Changing a minibinder against UPF0125 protein Ga0123462_0948

The target is UPF0125 protein Ga0123462_0948, from Pseudomonadota.

Target sequence: MHVSVVYALPHQQFIEELDVPEGTTAEDAVRSSGLLEKCPEIDLKTNKLGIYAKLVQASQELYDGDRVEIYRSLPRKPRDAHAVDDKKARIRAKKERVSEEHSE

Starting binder sequence: QKKLKKLSEKEIKEFLKGLPGMSEEKAEEMFEVIEEVAKEEGISASTLMNEMANNPDWVQYVVILYFRKKKKPFDPKLMINFISALEEFYNQ

Every structure and outcome here is computed, so the verdicts reflect predicted interfaces and not measured affinities.

What happens when the starting binder receives T47S+K71G? The calculation favors this candidate, which becomes the running best. Binder position 47, in helix 3, has no steady target contact before or after. Loop residue 71 had none as lysine and only grazes target Tyr52 and Ala93 as glycine. The pose shifts, with binder Ile43 and Glu51 leaving target Pro78 and binder Trp58 leaving target Lys77. A more flexible loop may let the binder settle differently, but neither change is tested alone.

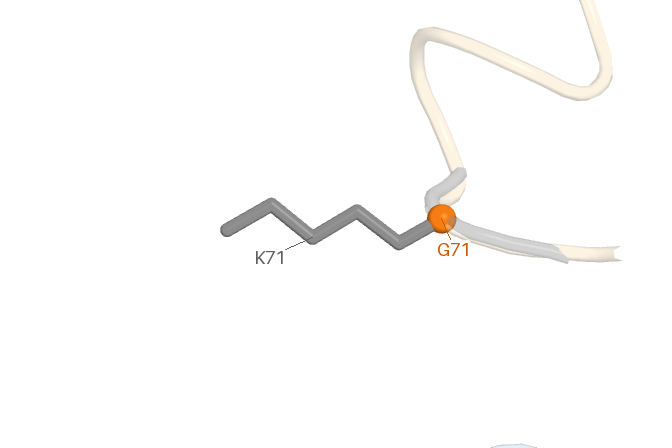
K71G, with the old binder laid onto the new pose, has the old side chain in gray and the new in orange; target residues, blue in close-ups, are too distant to appear. Here and below, any dashes link polar atoms that lie close in one sampled model; some don't hold up in repeat predictions, and the text doesn't count them.

How does L65K+F89L compare with the running best? It comes out behind in the prediction and is dropped. Binder Leu65, in helix 4, brushed target Pro78, whereas lysine finds no lasting partner, and binder position 89 stays out of contact. In the shifted pose, binder Trp58 gains target Pro78 while binder Arg68 loses target Lys54. This trade does not clearly explain the decline.

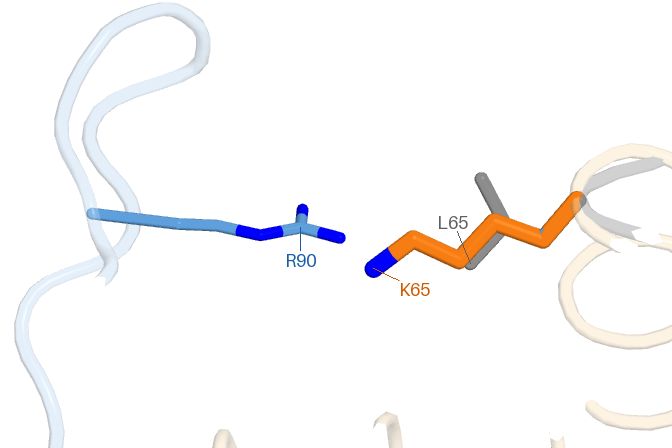
L65K is shown with target Arg90, the old binder laid onto the new pose.

What does the calculation make of E40D+P56R+K77E? It strongly disfavors the candidate, which yields no reliable pose and is discarded. Binder Glu40 formed salt bridges with target Arg76 and Arg79, and binder Lys77 grazed target Gln13. Binder Pro56, in helix 4, lay against target Pro10 and made a backbone hydrogen bond to target Arg72. Aspartate has less reach than glutamate, and a new arginine near target Arg72 could be repelled, though either explanation is an inference.

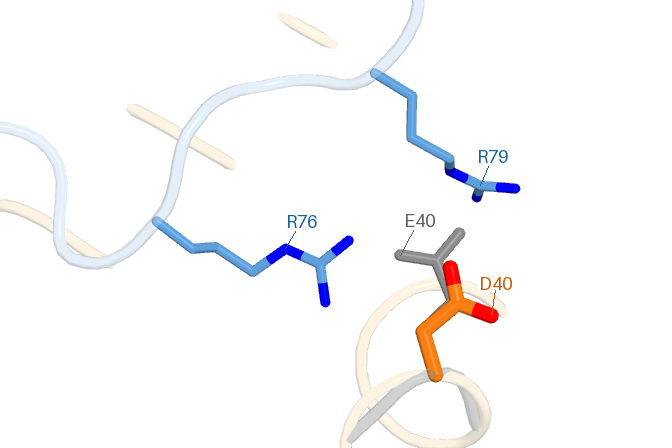
E40D is overlaid on the earlier pose, with target Arg76 and Arg79.

Where does E41Y+I43V+E88K land? It is superior by the score, and all three changes carry forward. In binder helix 2, Glu41 gives up a salt bridge with target Arg76, and the tyrosine replacing it rests against target Lys77 and Pro78 as the pose shifts. An aromatic face plausibly suits a proline ring and the hydrocarbon part of lysine. Binder positions 43 and 88 have no steady contacts in either form, but may contribute indirectly.

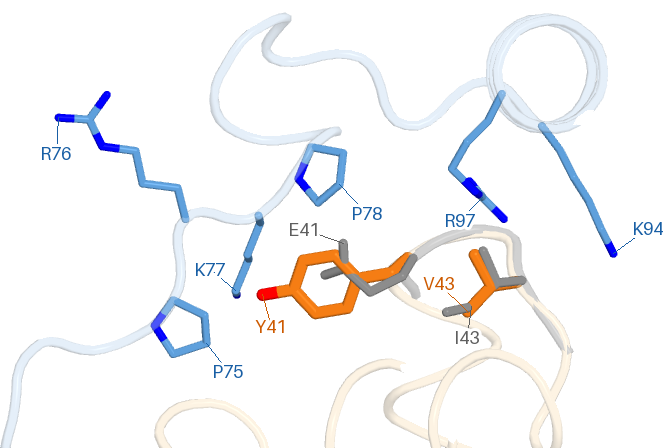
E41Y+I43V appears with target Arg76, Lys77, Pro78 and nearby residues, the old binder laid onto the new pose.

How does N55H+F67K+M79Y fare? It falls far behind in the prediction and is not kept. Binder Asn55 had no regular partner, binder Phe67 lightly touched target Ala53, and binder Met79, in helix 5, sat against target Ala8. The candidate cannot be placed with confidence, so its new contacts are unknown. Replacing phenylalanine with a charged residue might disturb helix 4, but the cause is not isolated.

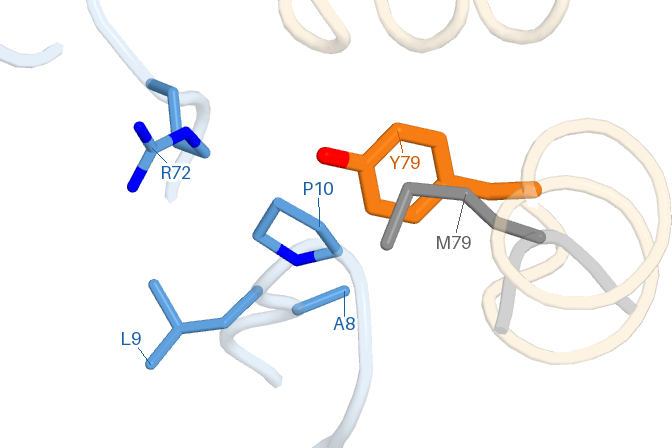
M79Y is shown with target Ala8, Leu9, Pro10 and Arg72.

What about K77Q+M79Y? The calculation disfavors it, so the running best stands. Binder Gln77 turns a glancing contact with target Gln13 into a hydrogen bond, and binder Ile80 also reaches that glutamine. Binder Tyr79 covers target Ala8, Leu9 and Pro10, where methionine met only Ala8. These gains do not explain the result, a reminder that added contacts need not improve a design.

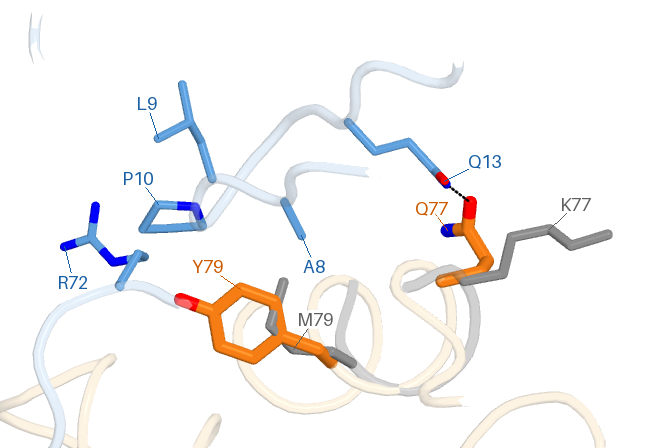
K77Q+M79Y appears beside target Ala8, Leu9, Pro10, Gln13 and Arg72.

What follows from G42Y+D57Q+Q60R? The candidate is far inferior by the score and is set aside, with no dependable pose. Binder Gly42 only skimmed target Arg90, but the two helix 4 residues were closely engaged. Asp57 formed a salt bridge with target Arg72, while Gln60 lay against target Tyr71 and Arg72 and hydrogen-bonded to the latter's backbone. Removing a negative charge and adding a positive one beside that arginine probably spoils the match.

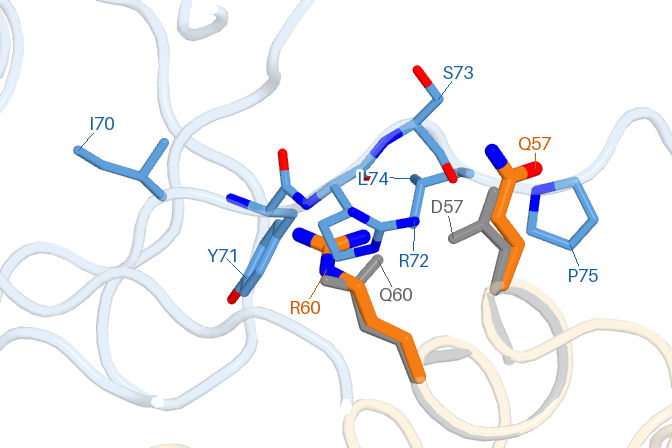
D57Q+Q60R is overlaid on the earlier pose, with target Ile70 through Pro75.

Does K3P+M79Y help or hurt? It comes out behind in the prediction, and neither change is retained. Binder position 3 makes no steady contact as lysine or proline. Binder Tyr79 again extends from target Ala8 to Leu9 and Pro10. The repeated setbacks suggest that tyrosine fits imperfectly in this version of the binder, although it has always come with other changes.

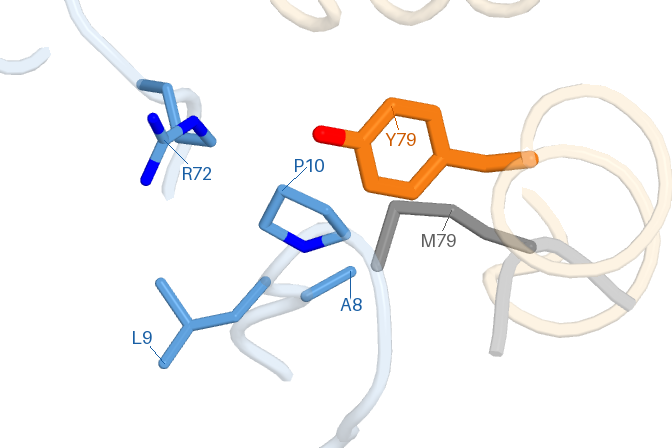
M79Y is drawn alongside target Ala8, Leu9, Pro10 and Arg72.

How is E40R+W58K+I64Y judged? It is heavily disfavored by the calculation and dropped, with no trustworthy placement on the target. Binder Glu40 only grazed target Arg90. In binder helix 4, Trp58 rested on target Pro75, and Ile64 fitted against target Ala53 and Tyr71. Losing the tryptophan ring, crowding position 64 and adding positive charge near a basic stretch of the target are all plausible causes.

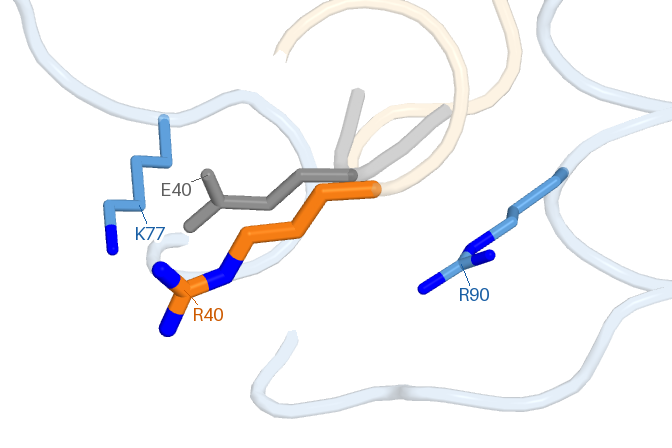
E40R is overlaid on the earlier pose, with target Lys77 and Arg90.

What is the effect of Q60E+I83V? The pair comes out far behind in the prediction and is not adopted. Binder Glu60 keeps glutamine's contacts and adds a salt bridge with target Arg72, while binder Val83, in helix 5, meets target Pro10 as isoleucine did. Binder Tyr61 gains target Leu74, and binder Phe74 loses target Tyr71. The contacts hardly account for so large a drop, though partly burying a carboxylate may be costly.

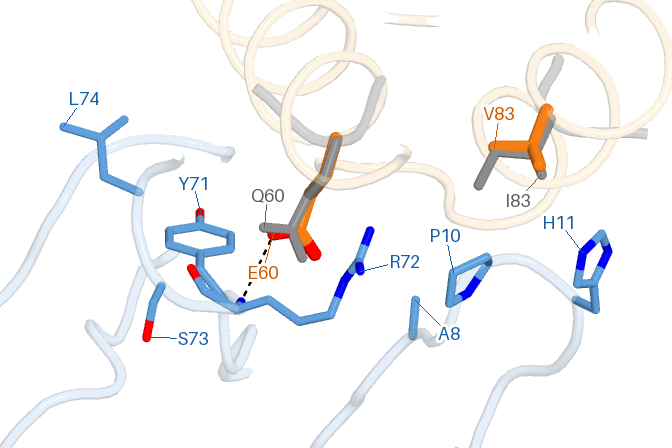
Q60E+I83V is shown with target residues including Pro10, Tyr71, Arg72 and Leu74.

How do the changes M79Y+I83V behave together? They are favored by the calculation and join the running best. Binder Tyr79 adds target Leu9 and Pro10 to the Ala8 contact, and binder Val83 stays on Pro10. Binder Gln60 gains a hydrogen bond to the target's Ala8 backbone and binder Phe74 gains packing against Ala8, while both leave target Tyr71. Binder Tyr61 moves from target Pro75 to Leu74.

Each change has previously appeared only in losing candidates. Positions 79 and 83 lie about one helical turn apart, so the smaller valine may make room for the larger tyrosine. That remains an inference, since neither is tested by itself.

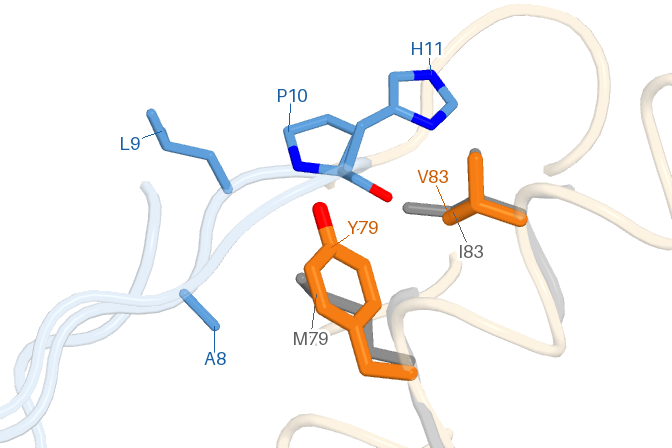
M79Y+I83V appears with target Ala8, Leu9, Pro10 and His11.

Where does N55H+V59A stand? It comes out ahead in the prediction and becomes the running best. Binder loop residue 55 loses a faint contact with target Pro75, and position 59, in helix 4, has no steady target partner either way. Elsewhere, binder Trp58 gains target Lys77 and binder Ile80 loses target Pro10. Direct contacts do not explain the gain, which may come from a small adjustment within the binder.

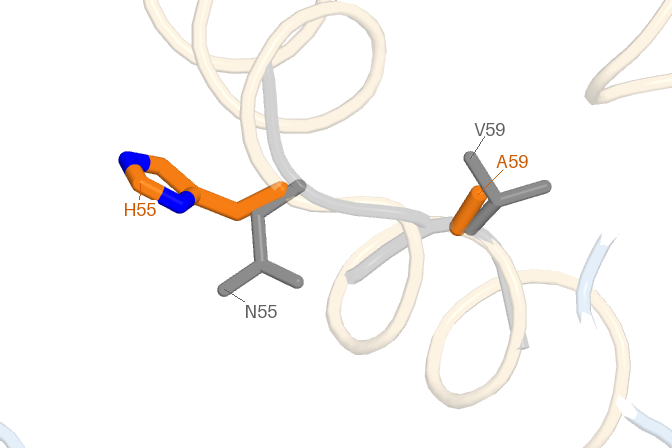
N55H+V59A is shown with the old binder laid onto the new pose and no target residue near enough to draw.

What does G18S+K77Q do? It is about level by the score, so the running best is unchanged. Binder position 18, in helix 1, stays out of contact, and position 77 only brushes target Gln13 as either lysine or glutamine. Binder Pro76 loses its packing against target Ala8. Both changed sites appear peripheral to the interface.

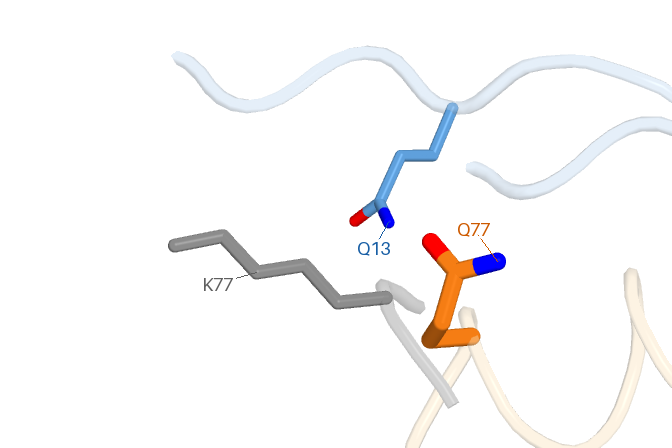
K77Q is drawn with target Gln13.

How does the prediction treat L65K+K77A+Y79M? The candidate comes out far behind, lacks a convincing pose and is discarded. Binder Leu65 had no steady target contact, and binder Lys77 scarcely met target Gln13. Restoring methionine removes the ring that covered target Ala8, Leu9 and Pro10, perhaps leaving a gap beside binder Val83. However, L65K also appeared in an earlier losing candidate and may disturb the binder's own packing.

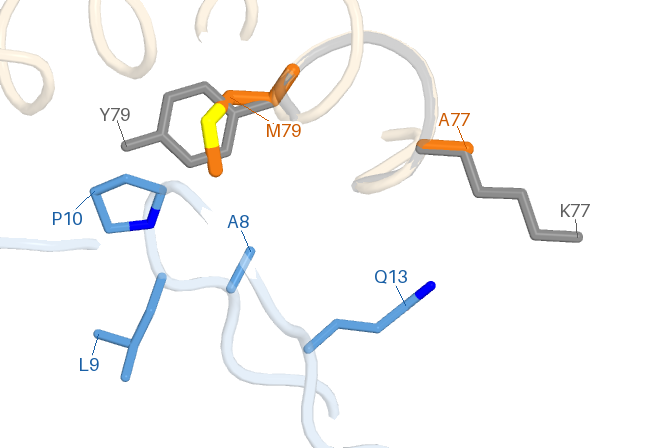
K77A+Y79M is overlaid on the earlier pose, with target Ala8, Leu9, Pro10 and Gln13.

What results from G42Q+R68N+P73W? It is much inferior by the score and is not kept. Binder position 42 remains out of contact. Binder Asn68 still touches target Ala53 but lacks arginine's hydrogen bond to that residue's backbone. In the binder loop, Pro73 met target Tyr52, and tryptophan adds target Ile51, Asp66 and Arg67. The wider contact may fail to repay the lost hydrogen bond or the loss of proline's rigidity.

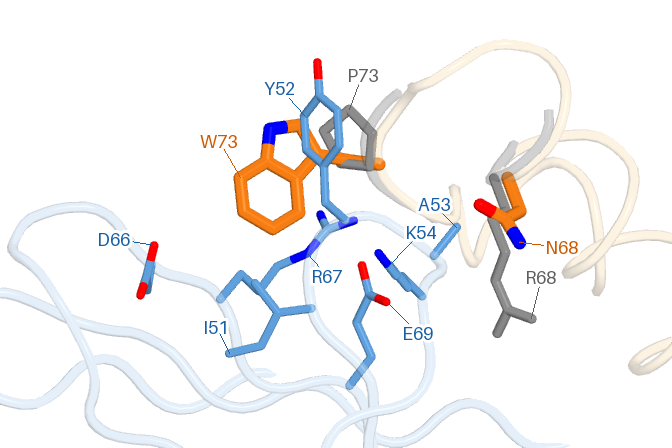
R68N+P73W appears with target residues including Ile51, Tyr52, Ala53, Asp66 and Arg67.

How does G42Y+F67W measure up? The calculation disfavors it, leaving the running best in place. Binder Tyr42 finds no more of a steady partner than glycine did, and binder Trp67 grazes target Ala53 just as phenylalanine did. Binder Pro76 gains target Val6. The larger rings add no firm contact of their own, and the contacts leave the decline unexplained.

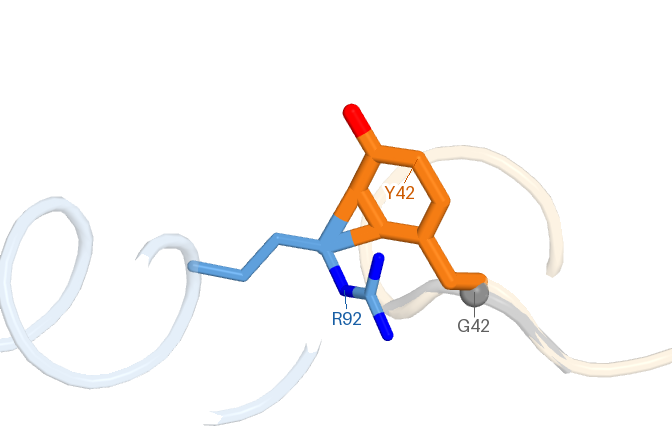
G42Y is shown with target Arg92, the old binder laid onto the new pose.

What happens with V37I+Q60E? This candidate is inferior by the score and is dropped. Binder position 37, in helix 2, has no steady target contact in either form. Binder Glu60 keeps the packing and backbone hydrogen bond at target Arg72 but loses the bond to the target's Ala8 backbone. Glutamine's amide can both donate and accept hydrogen bonds, while a carboxylate only accepts, which may help explain why both candidates with Q60E trail.

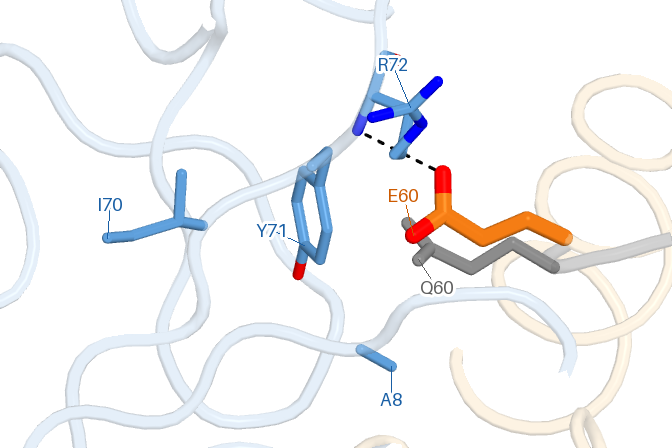
Q60E is drawn with target Ala8, Ile70, Tyr71 and Arg72.

Which way does I64Y+F67M go? It is strongly disfavored by the calculation, gives no reliable pose and is set aside. Binder Ile64 lay against target Tyr71, and binder Phe67 made only slight contact with target Ala53. Both candidates containing I64Y lose their pose, suggesting that this site has little room for tyrosine, although the accompanying changes may share the blame.

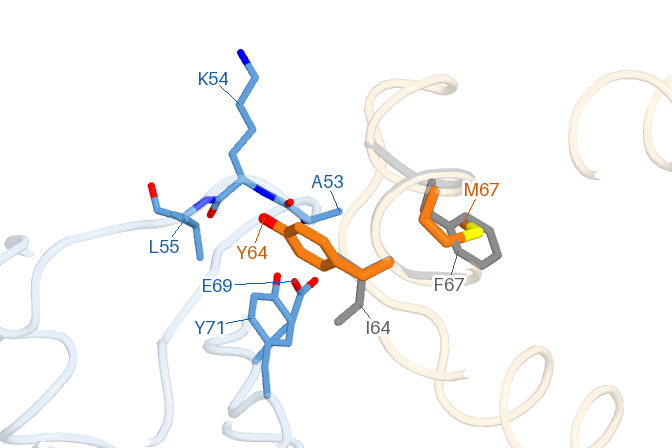
I64Y+F67M is overlaid on the earlier pose, with target Ala53, Lys54, Leu55, Glu69 and Tyr71.

What is the verdict on E51K+Y79R? It lands far behind in the prediction, cannot be placed confidently and is not retained. Binder Glu51, in helix 3, skimmed target Lys77, so reversing its charge could introduce repulsion. Binder Tyr79 covered target Ala8, Leu9 and Pro10, a nonpolar patch that probably suits arginine poorly. The two effects cannot be separated.

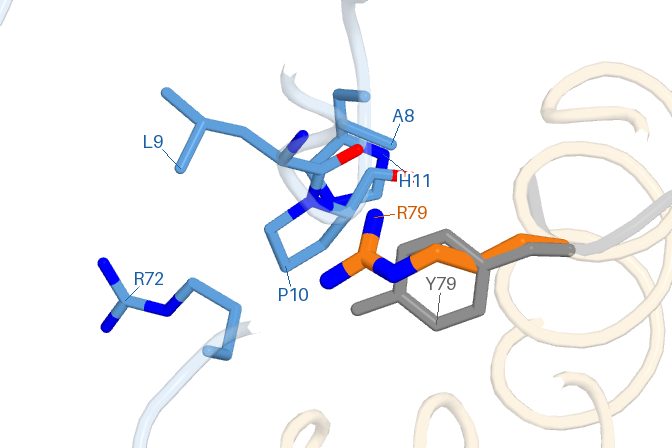
Y79R is overlaid on the earlier pose, with target Ala8, Leu9, Pro10, His11 and Arg72.

The overall best design carries E41Y+I43V+T47S+N55H+V59A+K71G+M79Y+I83V+E88K. It comes out far ahead of the start in the prediction, and its interface is modelled with confidence.

Final binder sequence: QKKLKKLSEKEIKEFLKGLPGMSEEKAEEMFEVIEEVAKEYGVSASSLMNEMANHPDWAQYVVILYFRKKGKPFDPKLYINFVSALEKFYNQ

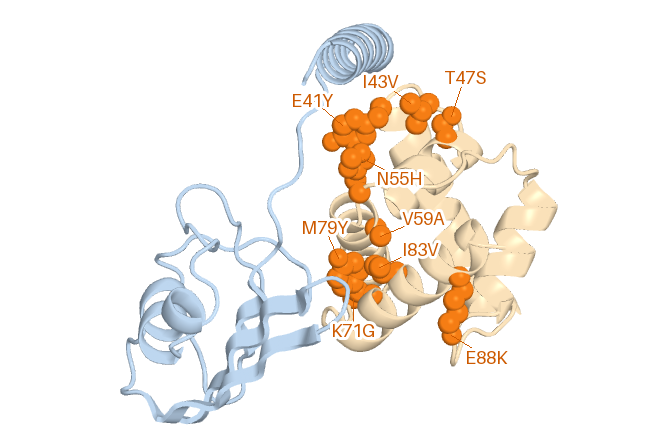
The whole final complex has the target in pale blue and the binder in pale orange, with side chains that differ from the start as orange spheres.

Against this target, the predictions favor an interface carried by binder helices 4 and 5 and the loop between them. In helix 4, they favor acidic Asp57 paired with target Arg72, and neutral Gln60 hydrogen-bonded to the target backbone at Ala8 and Arg72. Around these, binder Pro56 meets target Pro10, the binder's aromatic Trp58 and Tyr61 meet target Leu74, and its aliphatic Ile64 meets target Tyr71. The binder's long Arg68 reaches the backbone of target Ala53.

In the loop, the favored design keeps Pro73 against target Tyr52, and the backbone of binder Phe74 hydrogen-bonded to target Arg67 and Glu69. In helix 5, the predictions favor aromatic Tyr79 together with small Val83 over the target's Ala8 to Pro10 patch. Alongside them, binder Pro76 meets target Ala8 and Gln13, binder Ile80 meets target His11 and Gln12, and binder Glu87 hydrogen-bonds to that histidine.

The predictions disfavor candidates with a charge at binder position 60, a positive residue at 56, 58, 65, 67 or 79, tyrosine at 64, or Tyr79 while Ile83 remains. Because the changes come in groups, these are patterns and not isolated effects. Overall, the predictions favor preserving the hydrogen bonds to the target's backbone and matching the sizes of neighboring side chains over simply adding bulk or contacts.